# A nanobody against propanediol dehydratase: reading the interface one design at a time

The target, propanediol dehydratase from Enterococcus (possibly one domain of it): MVVSDFSIRPQIFIYVTDEKLTATIEYLLYGIEEEGIPYQIVAVSAQEAVAAAYEAAKTSSLSTGVGCDGQKVVLHYKNLAPNQPYLVIDRYQTVSKKQLKAFGSNCARLVKRIPFKDLEENE

The binder, a nanobody, as it stands at the start: QVQLQESGGGLVQAGGSLRLSCAASGSLTDKDDVGWYRQAPGKQREFVAISILGSLKYAGSVKGRFTISRDNAKNTVYLQMNSLEPEDTAVYYCNVNRAFRDYWGQGTQVTVSA

Structure prediction before any mutation:
Amino acid sequence: MVVSDFSIRPQIFIYVTDEKLTATIEYLLYGIEEEGIPYQIVAVSAQEAVAAAYEAAKTSSLSTGVGCDGQKVVLHYKNLAPNQPYLVIDRYQTVSKKQLKAFGSNCARLVKRIPFKDLEENE
Amino acid sequence: QVQLQESGGGLVQAGGSLRLSCAASGSLTDKDDVGWYRQAPGKQREFVAISILGSLKYAGSVKGRFTISRDNAKNTVYLQMNSLEPEDTAVYYCNVNRAFRDYWGQGTQVTVSA
Repeated sequence: MVVSDFSIRPQIFIYVTDEKLTATIEYLLYGIEEEGIPYQIVAVSAQEAVAAAYEAAKTSSLSTGVGCDGQKVVLHYKNLAPNQPYLVIDRYQTVSKKQLKAFGSNCARLVKRIPFKDLEENE
Repeated sequence: QVQLQESGGGLVQAGGSLRLSCAASGSLTDKDDVGWYRQAPGKQREFVAISILGSLKYAGSVKGRFTISRDNAKNTVYLQMNSLEPEDTAVYYCNVNRAFRDYWGQGTQVTVSA
């Protein structure tokens, strides 16, 4: 089988439960981009962010997935329990742009295995 | 390539303790994720504990009773199991994830008698 760069590119998968939610995570995406890790957003039929994030992590060759359901953004990792994600921001649409961007950076930093940015500043 | 060998399993009475060890070939580093999983007869392999990027996470059923640790100088991962219950009876598997590849040991049997 001939493998194309687009079909197997190492990427974080970001599963959104509604394609319209992509606009709500713009600053999260900037955080990932700042760290230099590629990502792909996929609209999925999952009902909530934790399950979506876990499926994204299992699909990713980087073992790292993000889920978004309009209430939560979730960072998950393939080898965690499905119901115990790595990080969650609940009610993410109410947090600062800085906090959401730091969360995005941390998704990429998990891939790179480097220290996370502090999320506590925005409470 | 990482080869893993578990040891320390056995038969123990309920309320007792065991310490599992997992020897890894090559040098473990802080970039390696280390974990423990278990499989009881007739069940799927289930998560027990993981250390990833300095964060320790435990299955709810073992939290407060089990402790994952590692000694990179000895290339060894540990699982301290206290207050054991018959429901903890399973084959316990060591896992290392390095550069997005999973490596598994062959497992060690833990049997907890009433």

Residues are numbered sequentially along each chain as shown, not by an antibody numbering scheme. Structures and outcomes alike, whether gains, losses or no change, are computed estimates and not measurements.

The site on the target combines a greasy surface with positive charge. Tyr77 and Tyr86 lie in strands, Leu110, Val111 and Arg113 lie in and just after a helix, and Ile114 to Phe116 continue into a loop. Lys78, Asn79 and Leu80 form another loop.

In the starting model, the binder's CDR2 covers much of this surface. Ile52 packs on Tyr77, Tyr86, Leu110 and Arg113, and Leu53 packs on Leu110, Arg113, Ile114 and Phe116. Acidic side chains meet the basic ones: Asp33 in CDR1 pairs with Arg113, and Asp102 in CDR3 pairs with Lys78. Phe100, also in CDR3, rests on Leu62 and Val111.

Each design below starts from the best one so far, the working design, which is replaced only when a new design is predicted to be better.

## 1. I52F and L53Y

These mutations replace two neighbouring aliphatic side chains in CDR2 with aromatic ones. Computed binding goes down sharply, and the working design stays as it was. Before the change, Ile52 and Leu53 cover Tyr77, Tyr86, Leu110, Arg113, Ile114 and Phe116. With Phe52 and Tyr53, the model no longer settles on a reliable placement of the binder, so there are no new contacts to interpret. Two bulkier rings may simply not fit here, though the pair cannot show which one matters more.

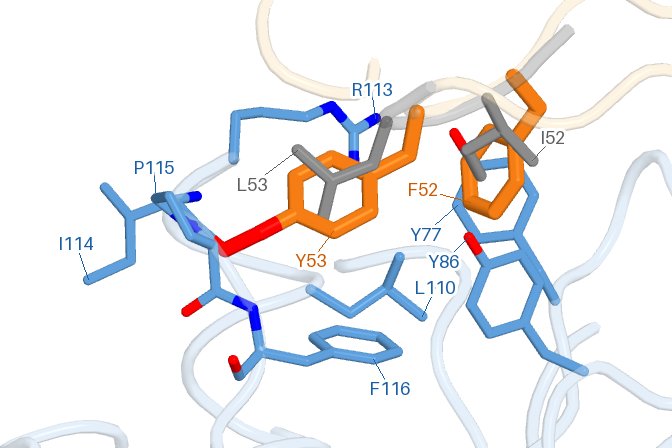
Close-up of I52F and L53Y near Tyr77, Tyr86, Leu110, Arg113 and Phe116, with the old side chains gray, the new ones orange and the target's residues blue. These views use one predicted model apiece and draw its polar contacts as dashes; the discussion ignores those that don't recur across predictions.

## 2. K57R and N97D

The first mutation is at the end of CDR2, the second at the start of CDR3. The pair is predicted to improve binding, and both are carried forward. Lys57 packs on the target's Leu80 and Tyr86; Arg57 keeps Tyr86 and adds side-chain hydrogen bonds to the backbone of Pro85 and Tyr86. Asn97 bonds to Tyr77, and Asp97 keeps that bond while adding one to Asn79. Asp33 loses its bond to Tyr77. The new polar contacts probably help, but the two mutations are not separated.

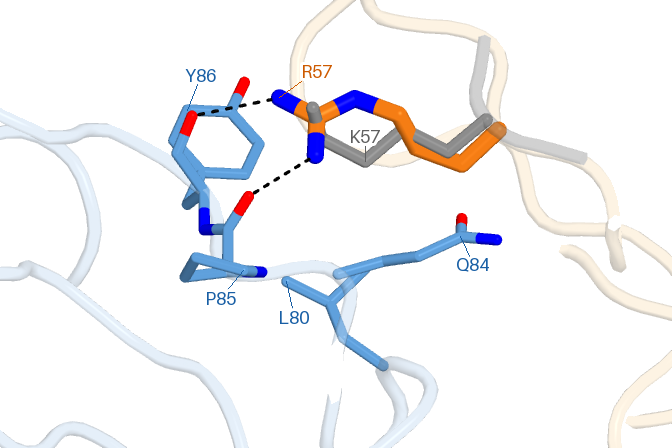
Close-up of K57R near the target's Leu80, Gln84, Pro85 and Tyr86.

## 3. D33A and A99N

D33A removes an acidic side chain from CDR1, and A99N places a polar one in CDR3. The modelled interface improves, and the working design now carries both. Asp33 had a salt bridge with Arg113, while Ala33 only grazes Arg113 and Tyr77. Asp97, however, now forms its own salt bridge with Arg113, which may make up for the lost charge. Residue 99 has no steady contact with the target before or after, so its share in the gain is unclear.

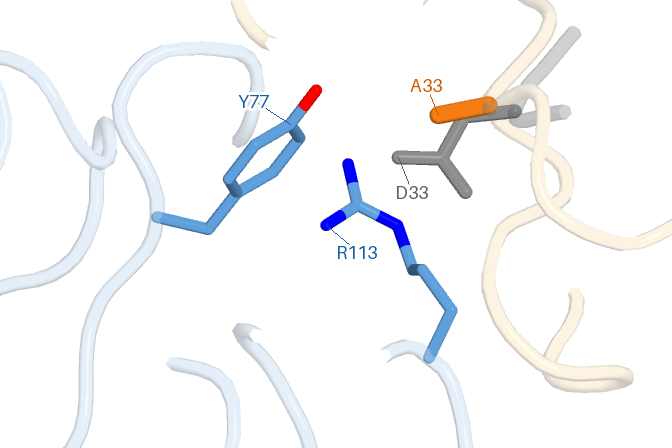
Close-up of D33A near the target's Tyr77 and Arg113.

## 4. L53I and F100E

L53I is a subtle change of shape in CDR2; F100E puts a negative charge in place of an aromatic ring in CDR3. The combination is predicted to impair binding and is set aside. Ile53 keeps all of Leu53's contacts and adds Pro115. Glu100 stays on Leu62, bonds to Ser63 and Lys78 and pairs with Arg113, but gives up Val111. The longer list of contacts does not explain the loss; perhaps a charged group sits poorly where a greasy one was.

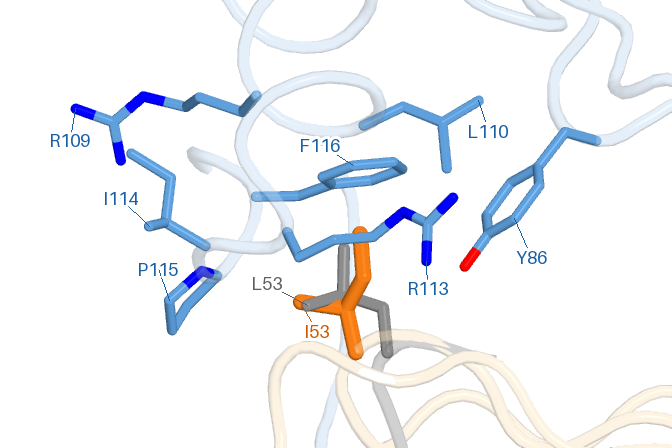
Close-up of L53I near the target's Leu110, Arg113, Ile114, Pro115 and Phe116.

## 5. K31H and D102R

K31H alters a basic residue in CDR1, and D102R reverses a charge in CDR3. Together they are predicted to be strongly deleterious, so neither is kept. Lys31 had packed on Arg113 and bonded to the backbone of Lys112, while Asp102 held Lys78 in a salt bridge and bonded to Asn79. The mutant gives no dependable pose. An arginine facing Lys78 would be expected to repel it, a plausible reason for the failure, although K31H may contribute.

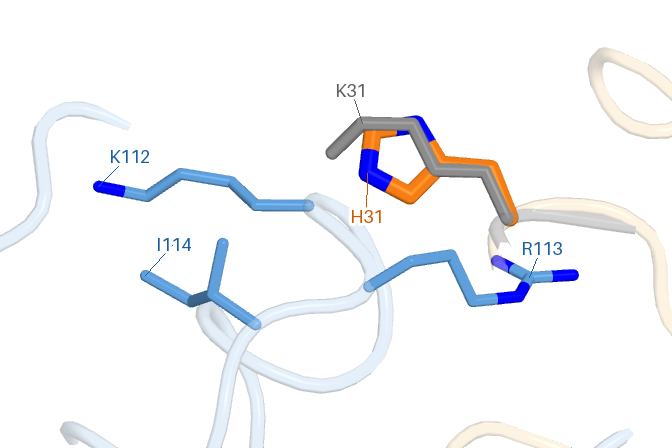
Close-up of K31H near Lys112, Arg113 and Ile114, with the variant laid onto the earlier design's pose.

## 6. I52L and D97N

Here one aliphatic residue replaces another in CDR2, and Asp97 in CDR3 loses its charge. Binding is predicted to weaken, and the working design is unchanged. Leu52 reproduces every contact of Ile52. Asn97 still bonds to Tyr77, but its salt bridge with Arg113 becomes an ordinary hydrogen bond, and Ile50 drops its contact with Asn79. The lost charge pairing is a reasonable suspect, without clearing the leucine.

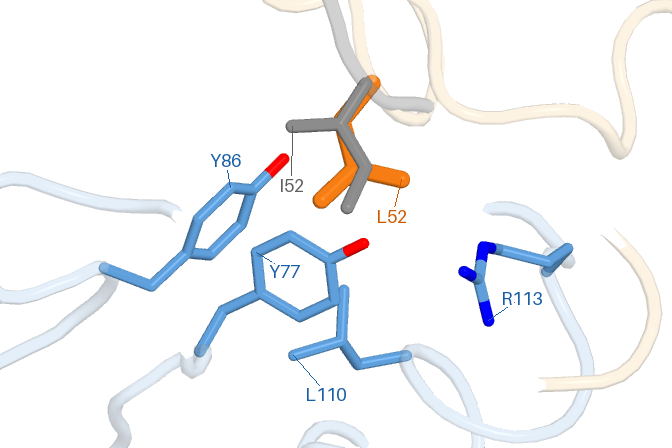
Close-up of I52L near the target's Tyr77, Tyr86, Leu110 and Arg113.

## 7. L53A and S55P

Both mutations are in CDR2: one trims a greasy side chain, the other introduces a proline. The pair is predicted to be beneficial, and both enter the working design. Ala53 keeps Arg113, Ile114 and Phe116 but lets go of Leu110. Ser55 had only grazed Tyr86, whereas Pro55 packs on Phe116 and makes a backbone hydrogen bond to Tyr86. Gly54 gains a backbone bond to Tyr86 as Ile52 loses its own. The smaller residue at 53 may let the loop sit better, but its effect is not isolated from that of the proline.

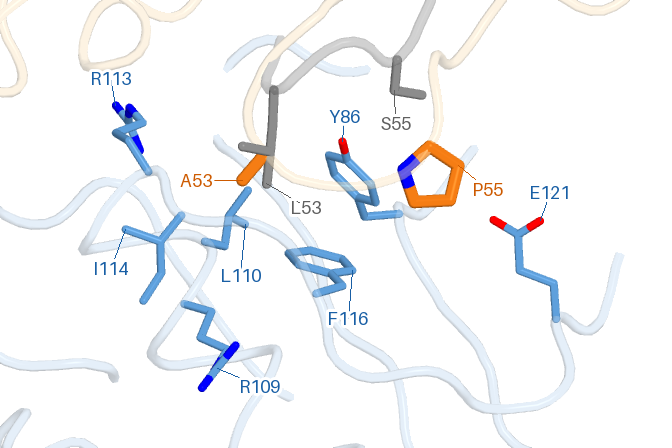
Close-up of L53A and S55P near the target's Tyr86, Leu110, Arg113, Ile114 and Phe116.

## 8. R57K and D97F

R57K restores the original lysine in CDR2, while D97F swaps an acid for an aromatic ring in CDR3. Computed binding falls a long way, and the working design stands. Lys57 still packs on Tyr86 and bonds to the backbone of Pro85 and Tyr86. Asp97 had bonded to Tyr77 and paired with both Lys78 and Arg113; Phe97 merely packs on Arg113. Losing a negative charge beside two positive ones probably hurts, though R57K is not ruled out.

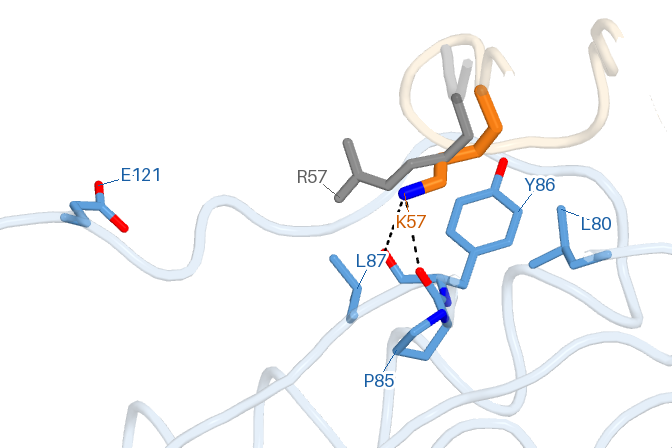
Close-up of R57K near the target's Leu80, Pro85, Tyr86 and Leu87.

## 9. A33Q and I52W

A33Q lengthens a side chain in CDR1, and I52W puts a large aromatic one in the middle of CDR2. The result is predicted to be much worse, and neither mutation is retained. Gln33 gains contacts, bonding to Tyr77 and packing on it and Arg113. Trp52 reaches Phe116 and bonds to Tyr86 but leaves Tyr77. Around it, Ala53 loses Arg113 and Phe116, and Gly54 loses its bond to Tyr86. The size of tryptophan may be what disturbs the loop.

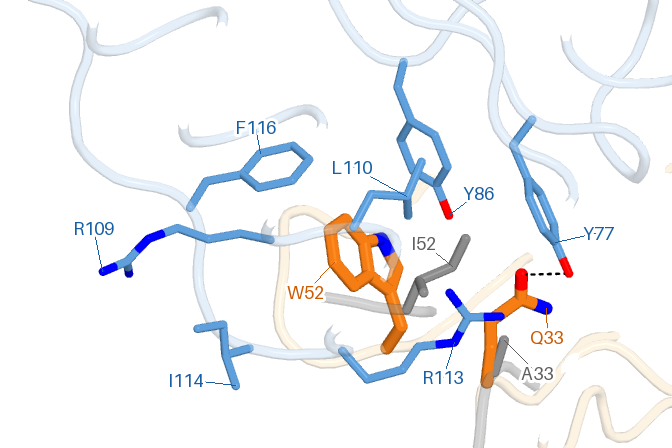
Close-up of A33Q and I52W near the target's Tyr77, Tyr86, Leu110, Arg113 and Phe116.

## 10. G54Y and R57L

In CDR2, G54Y adds a bulky side chain where there was none, and R57L removes a positive charge. The modelled interface deteriorates, leaving the working design in place. Tyr54 packs on Pro115 and gains a backbone-to-backbone bond with Phe116, but loses Gly54's bond to Tyr86. Leu57 packs on Leu80 and Tyr86 yet cannot replace arginine's side-chain hydrogen bond to the Tyr86 backbone. That lost bond is one likely cost; the bulk at 54 may be another.

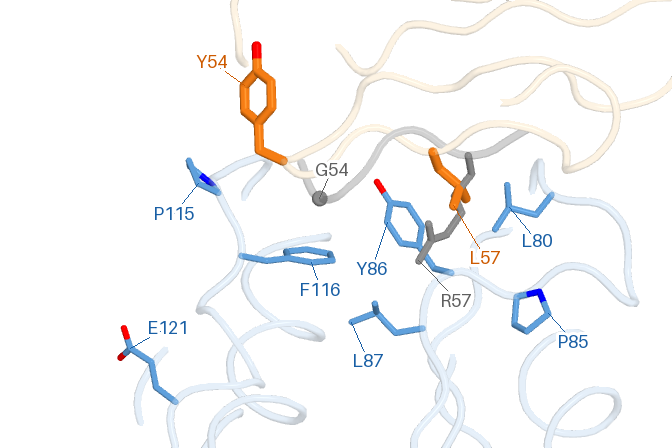
Close-up of G54Y and R57L near the target's Leu80, Tyr86, Pro115 and Phe116.

## 11. I52T and F100N

Each mutation exchanges a greasy residue for a smaller polar one, in CDR2 and CDR3 respectively. The pair is predicted to be neutral, and the working design is kept. Thr52 bonds to Tyr86 and packs on it and Leu110, giving up Tyr77 and Arg113. Asn100 stays on Leu62, bonds to Ser61, Ser63 and Lys78, and leaves Val111. New hydrogen bonds may offset the lost packing, but a gain at one position could also be hiding a loss at the other.

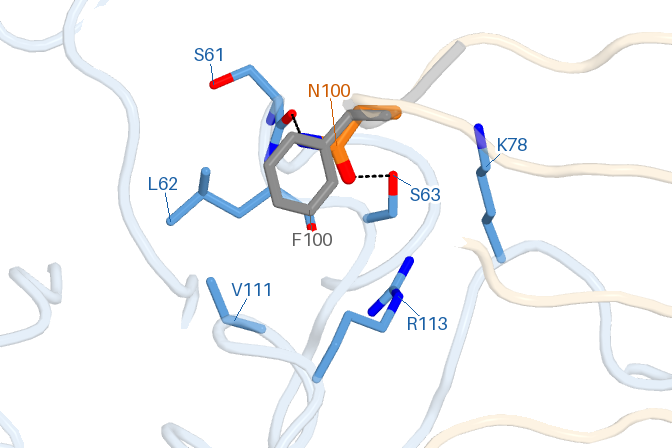
Close-up of F100N near the target's Ser61, Leu62, Ser63, Lys78 and Val111.

## 12. P55T and N99D

P55T replaces the CDR2 proline with a small polar residue, and N99D adds a negative charge in CDR3. The pair is predicted to be harmful and goes no further. Pro55 had packed on Phe116 and made a backbone bond to Tyr86; Thr55 bonds to Tyr86 but leaves Phe116. Ala53 also loses Ile114 and Phe116. Residue 99 still has no steady contact, so the visible losses are all in CDR2, where less greasy contact may account for the result.

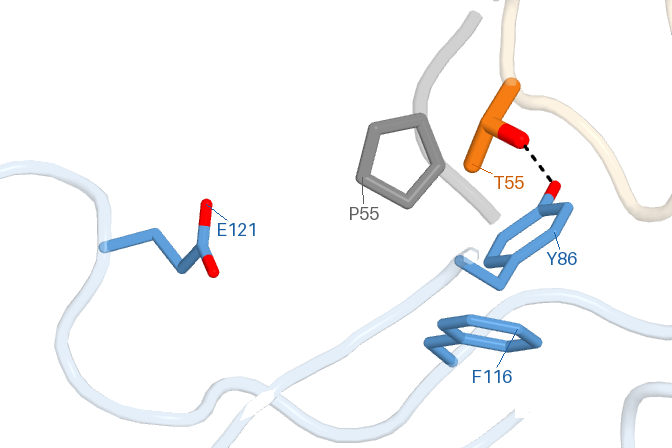
Close-up of P55T near the target's Tyr86, Phe116 and Glu121.

## 13. I52W and G54W

Two tryptophans enter CDR2, one on either side of Ala53. Binding is predicted to suffer badly, and both are dropped. Trp52 keeps Tyr86, Leu110 and Arg113 but not Tyr77, while Trp54 packs on Pro115 and forfeits the backbone bond to Tyr86. Ala53 loses all its packing, on Arg113, Ile114 and Phe116. So much added bulk probably pushes the loop out of its favored fit.

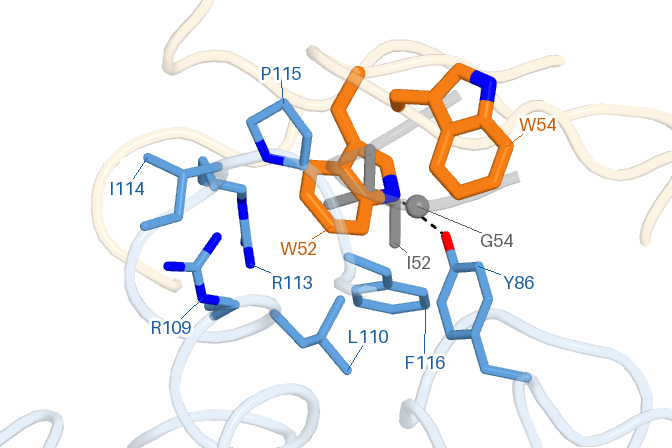
Close-up of I52W and G54W near the target's Tyr86, Leu110, Arg113, Pro115 and Phe116.

## 14. A53I and P55T

A53I enlarges an aliphatic side chain in CDR2, and P55T again removes the nearby proline. Computed binding goes down, and the working design remains. Ile53 regains Leu110 but loses Ile114. Thr55 only brushes Tyr86, without proline's packing on Phe116 or its backbone bond. Gly54's bond to Tyr86 goes too, although Lys31, Ile52 and Arg57 each gain a hydrogen bond. The weaker contact at 55 may matter, but the two mutations cannot be told apart here.

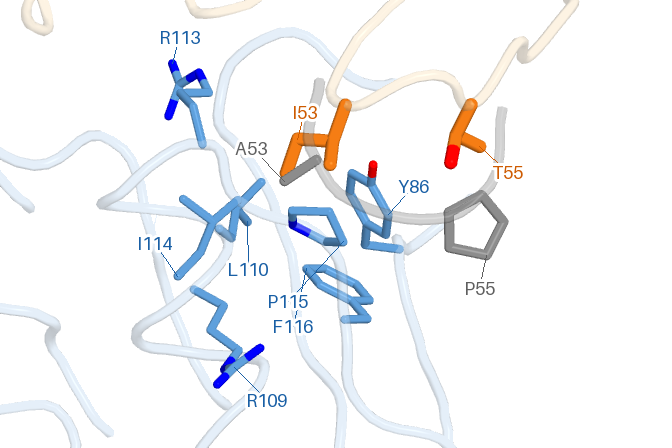
Close-up of A53I and P55T near the target's Tyr86, Leu110, Arg113, Ile114 and Phe116.

## 15. F100Y and D102S

In CDR3, F100Y adds a hydroxyl group to an aromatic ring, and D102S removes an acid. This is predicted to impair binding severely, and the working design does not change. Tyr100 keeps Leu62 and Val111 and even gains a hydrogen bond to the backbone of Val111. Ser102, by contrast, hardly meets Lys78 or Asn79, and Asp97 loses its own salt bridge with Lys78. The weakened charge pairing around Lys78 is the likelier cause.

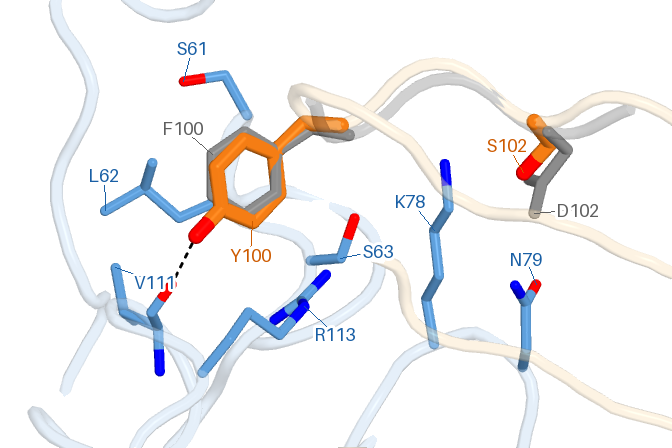
Close-up of F100Y and D102S near the target's Leu62, Lys78, Asn79 and Val111.

## 16. D30G and A53Y

D30G removes an acidic side chain from CDR1, and A53Y places a large aromatic one in CDR2. The pair is predicted to be highly deleterious and is discarded. Residue 30 only skims Arg113, as aspartate or as glycine. Tyr53 holds on to Arg113 and Ile114 but loses Phe116, and Gly54 loses its backbone bond to Tyr86. Tyrosine may be too large for this spot, though the lost charge at 30 could also play a part.

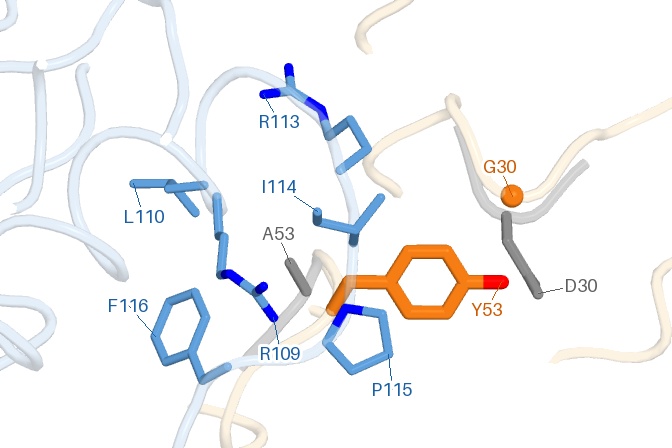
Close-up of A53Y near the target's Leu110, Arg113, Ile114, Pro115 and Phe116.

## 17. A53I and R57K

Both mutations are in CDR2: a larger aliphatic residue at 53 and lysine for arginine at 57. The modelled interface is worse, so alanine and arginine stay. Ile53 keeps alanine's contacts, adds Leu110 and makes a backbone bond to Tyr86. Lys57 still bonds to the Tyr86 backbone and also packs on Leu80. Against this, Gly54 and Pro55 both lose their backbone bonds to Tyr86. The contacts as a whole do not clearly explain the decline.

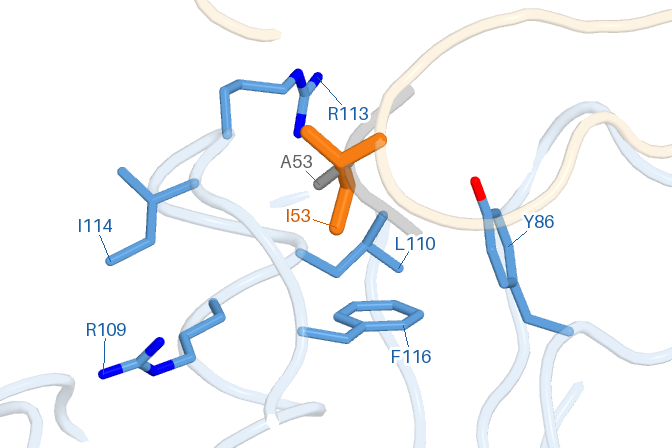
Close-up of A53I near the target's Tyr86, Leu110, Arg113, Ile114 and Phe116.

## 18. P55I and D102H

P55I exchanges proline for a branched aliphatic residue in CDR2, and D102H replaces an acid with histidine in CDR3. Together they are predicted to be very harmful, and the working design is untouched. Ile55 packs on Tyr86 and Phe116 but lacks proline's backbone bond. His102 still bonds to Asn79 but has no salt bridge with Lys78, and Asp97 loses its pairing with Lys78 as well. The missing negative charge probably contributes.

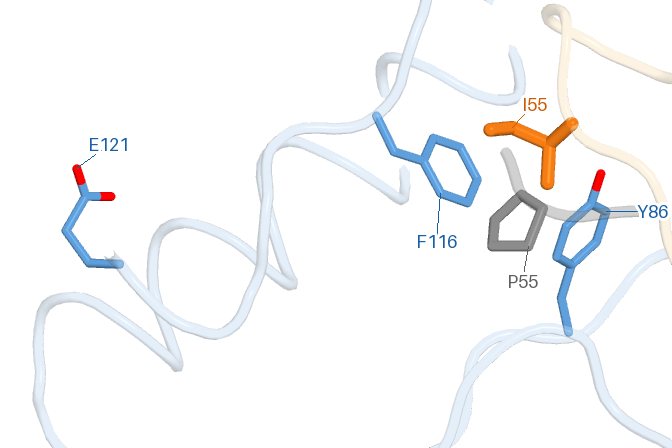
Close-up of P55I near the target's Tyr86, Phe116 and Glu121.

## 19. D97V and D102I

Both acidic residues of CDR3 that face the target's basic side chains become aliphatic. Computed binding collapses, and the working design is retained. Asp97 had bonded to Tyr77 and paired with Lys78 and Arg113, while Asp102 had paired with Lys78 and bonded to Asn79. With valine and isoleucine, the model finds no trustworthy placement. Neither side chain can form a salt bridge or a hydrogen bond, which plausibly explains the loss.

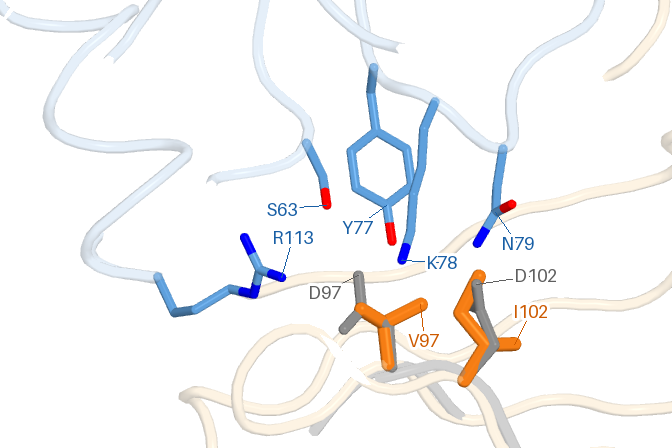
Close-up of D97V and D102I near Tyr77, Lys78, Asn79 and Arg113, with the variant laid onto the earlier design's pose.

## The final design

The best design overall is the one reached with L53A and S55P. It differs from the start by D33A, L53A, S55P, K57R, N97D and A99N, and it is predicted to bind far better than the starting nanobody: QVQLQESGGGLVQAGGSLRLSCAASGSLTDKDAVGWYRQAPGKQREFVAISIAGPLRYAGSVKGRFTISRDNAKNTVYLQMNSLEPEDTAVYYCNVDRNFRDYWGQGTQVTVSA

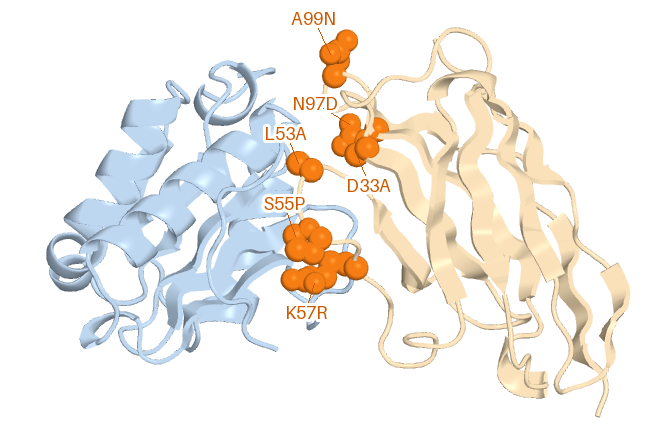
The whole final complex, with the target pale blue, the binder pale orange and the side chains that differ from the start shown as orange spheres.

## What this target wants from a binder

The predictions favor negative charge in CDR3, facing Lys78 and Arg113. Asp97 does best as an aspartate: asparagine, phenylalanine and valine all accompany losses. Asp102 never gives way without a large loss, whether to arginine, serine, histidine or isoleucine. Every one of these changes came with a partner, but the pattern is consistent. Acid at position 33 seems dispensable once Asp97 pairs with Arg113.

In CDR2, the greasy surface around Tyr86, Leu110 and Phe116 seems to prefer compact side chains. At 52, isoleucine is the safe choice: phenylalanine and tryptophan go with large losses and leucine with a plain one, while threonine is neutral alongside F100N. At 53, alanine is favored over leucine, isoleucine and tyrosine, even though it makes fewer contacts than leucine. Gly54 is best left small, and Pro55 outdoes threonine and isoleucine, again always in combination.

At 57, arginine looks best, with its side chain bonded to the Tyr86 backbone. Lysine can make the same bond, so its disadvantage is less certain. At 100, phenylalanine on Leu62 and Val111 is a sound default; asparagine may be tolerated, and the tyrosine result is clouded by the loss of Asp102.

What to avoid, then, is large aromatic residues in the middle of CDR2 and the loss or reversal of the acidic charges in CDR3. A longer list of contacts is no guarantee either, since several designs gain contacts and are still predicted to bind less well.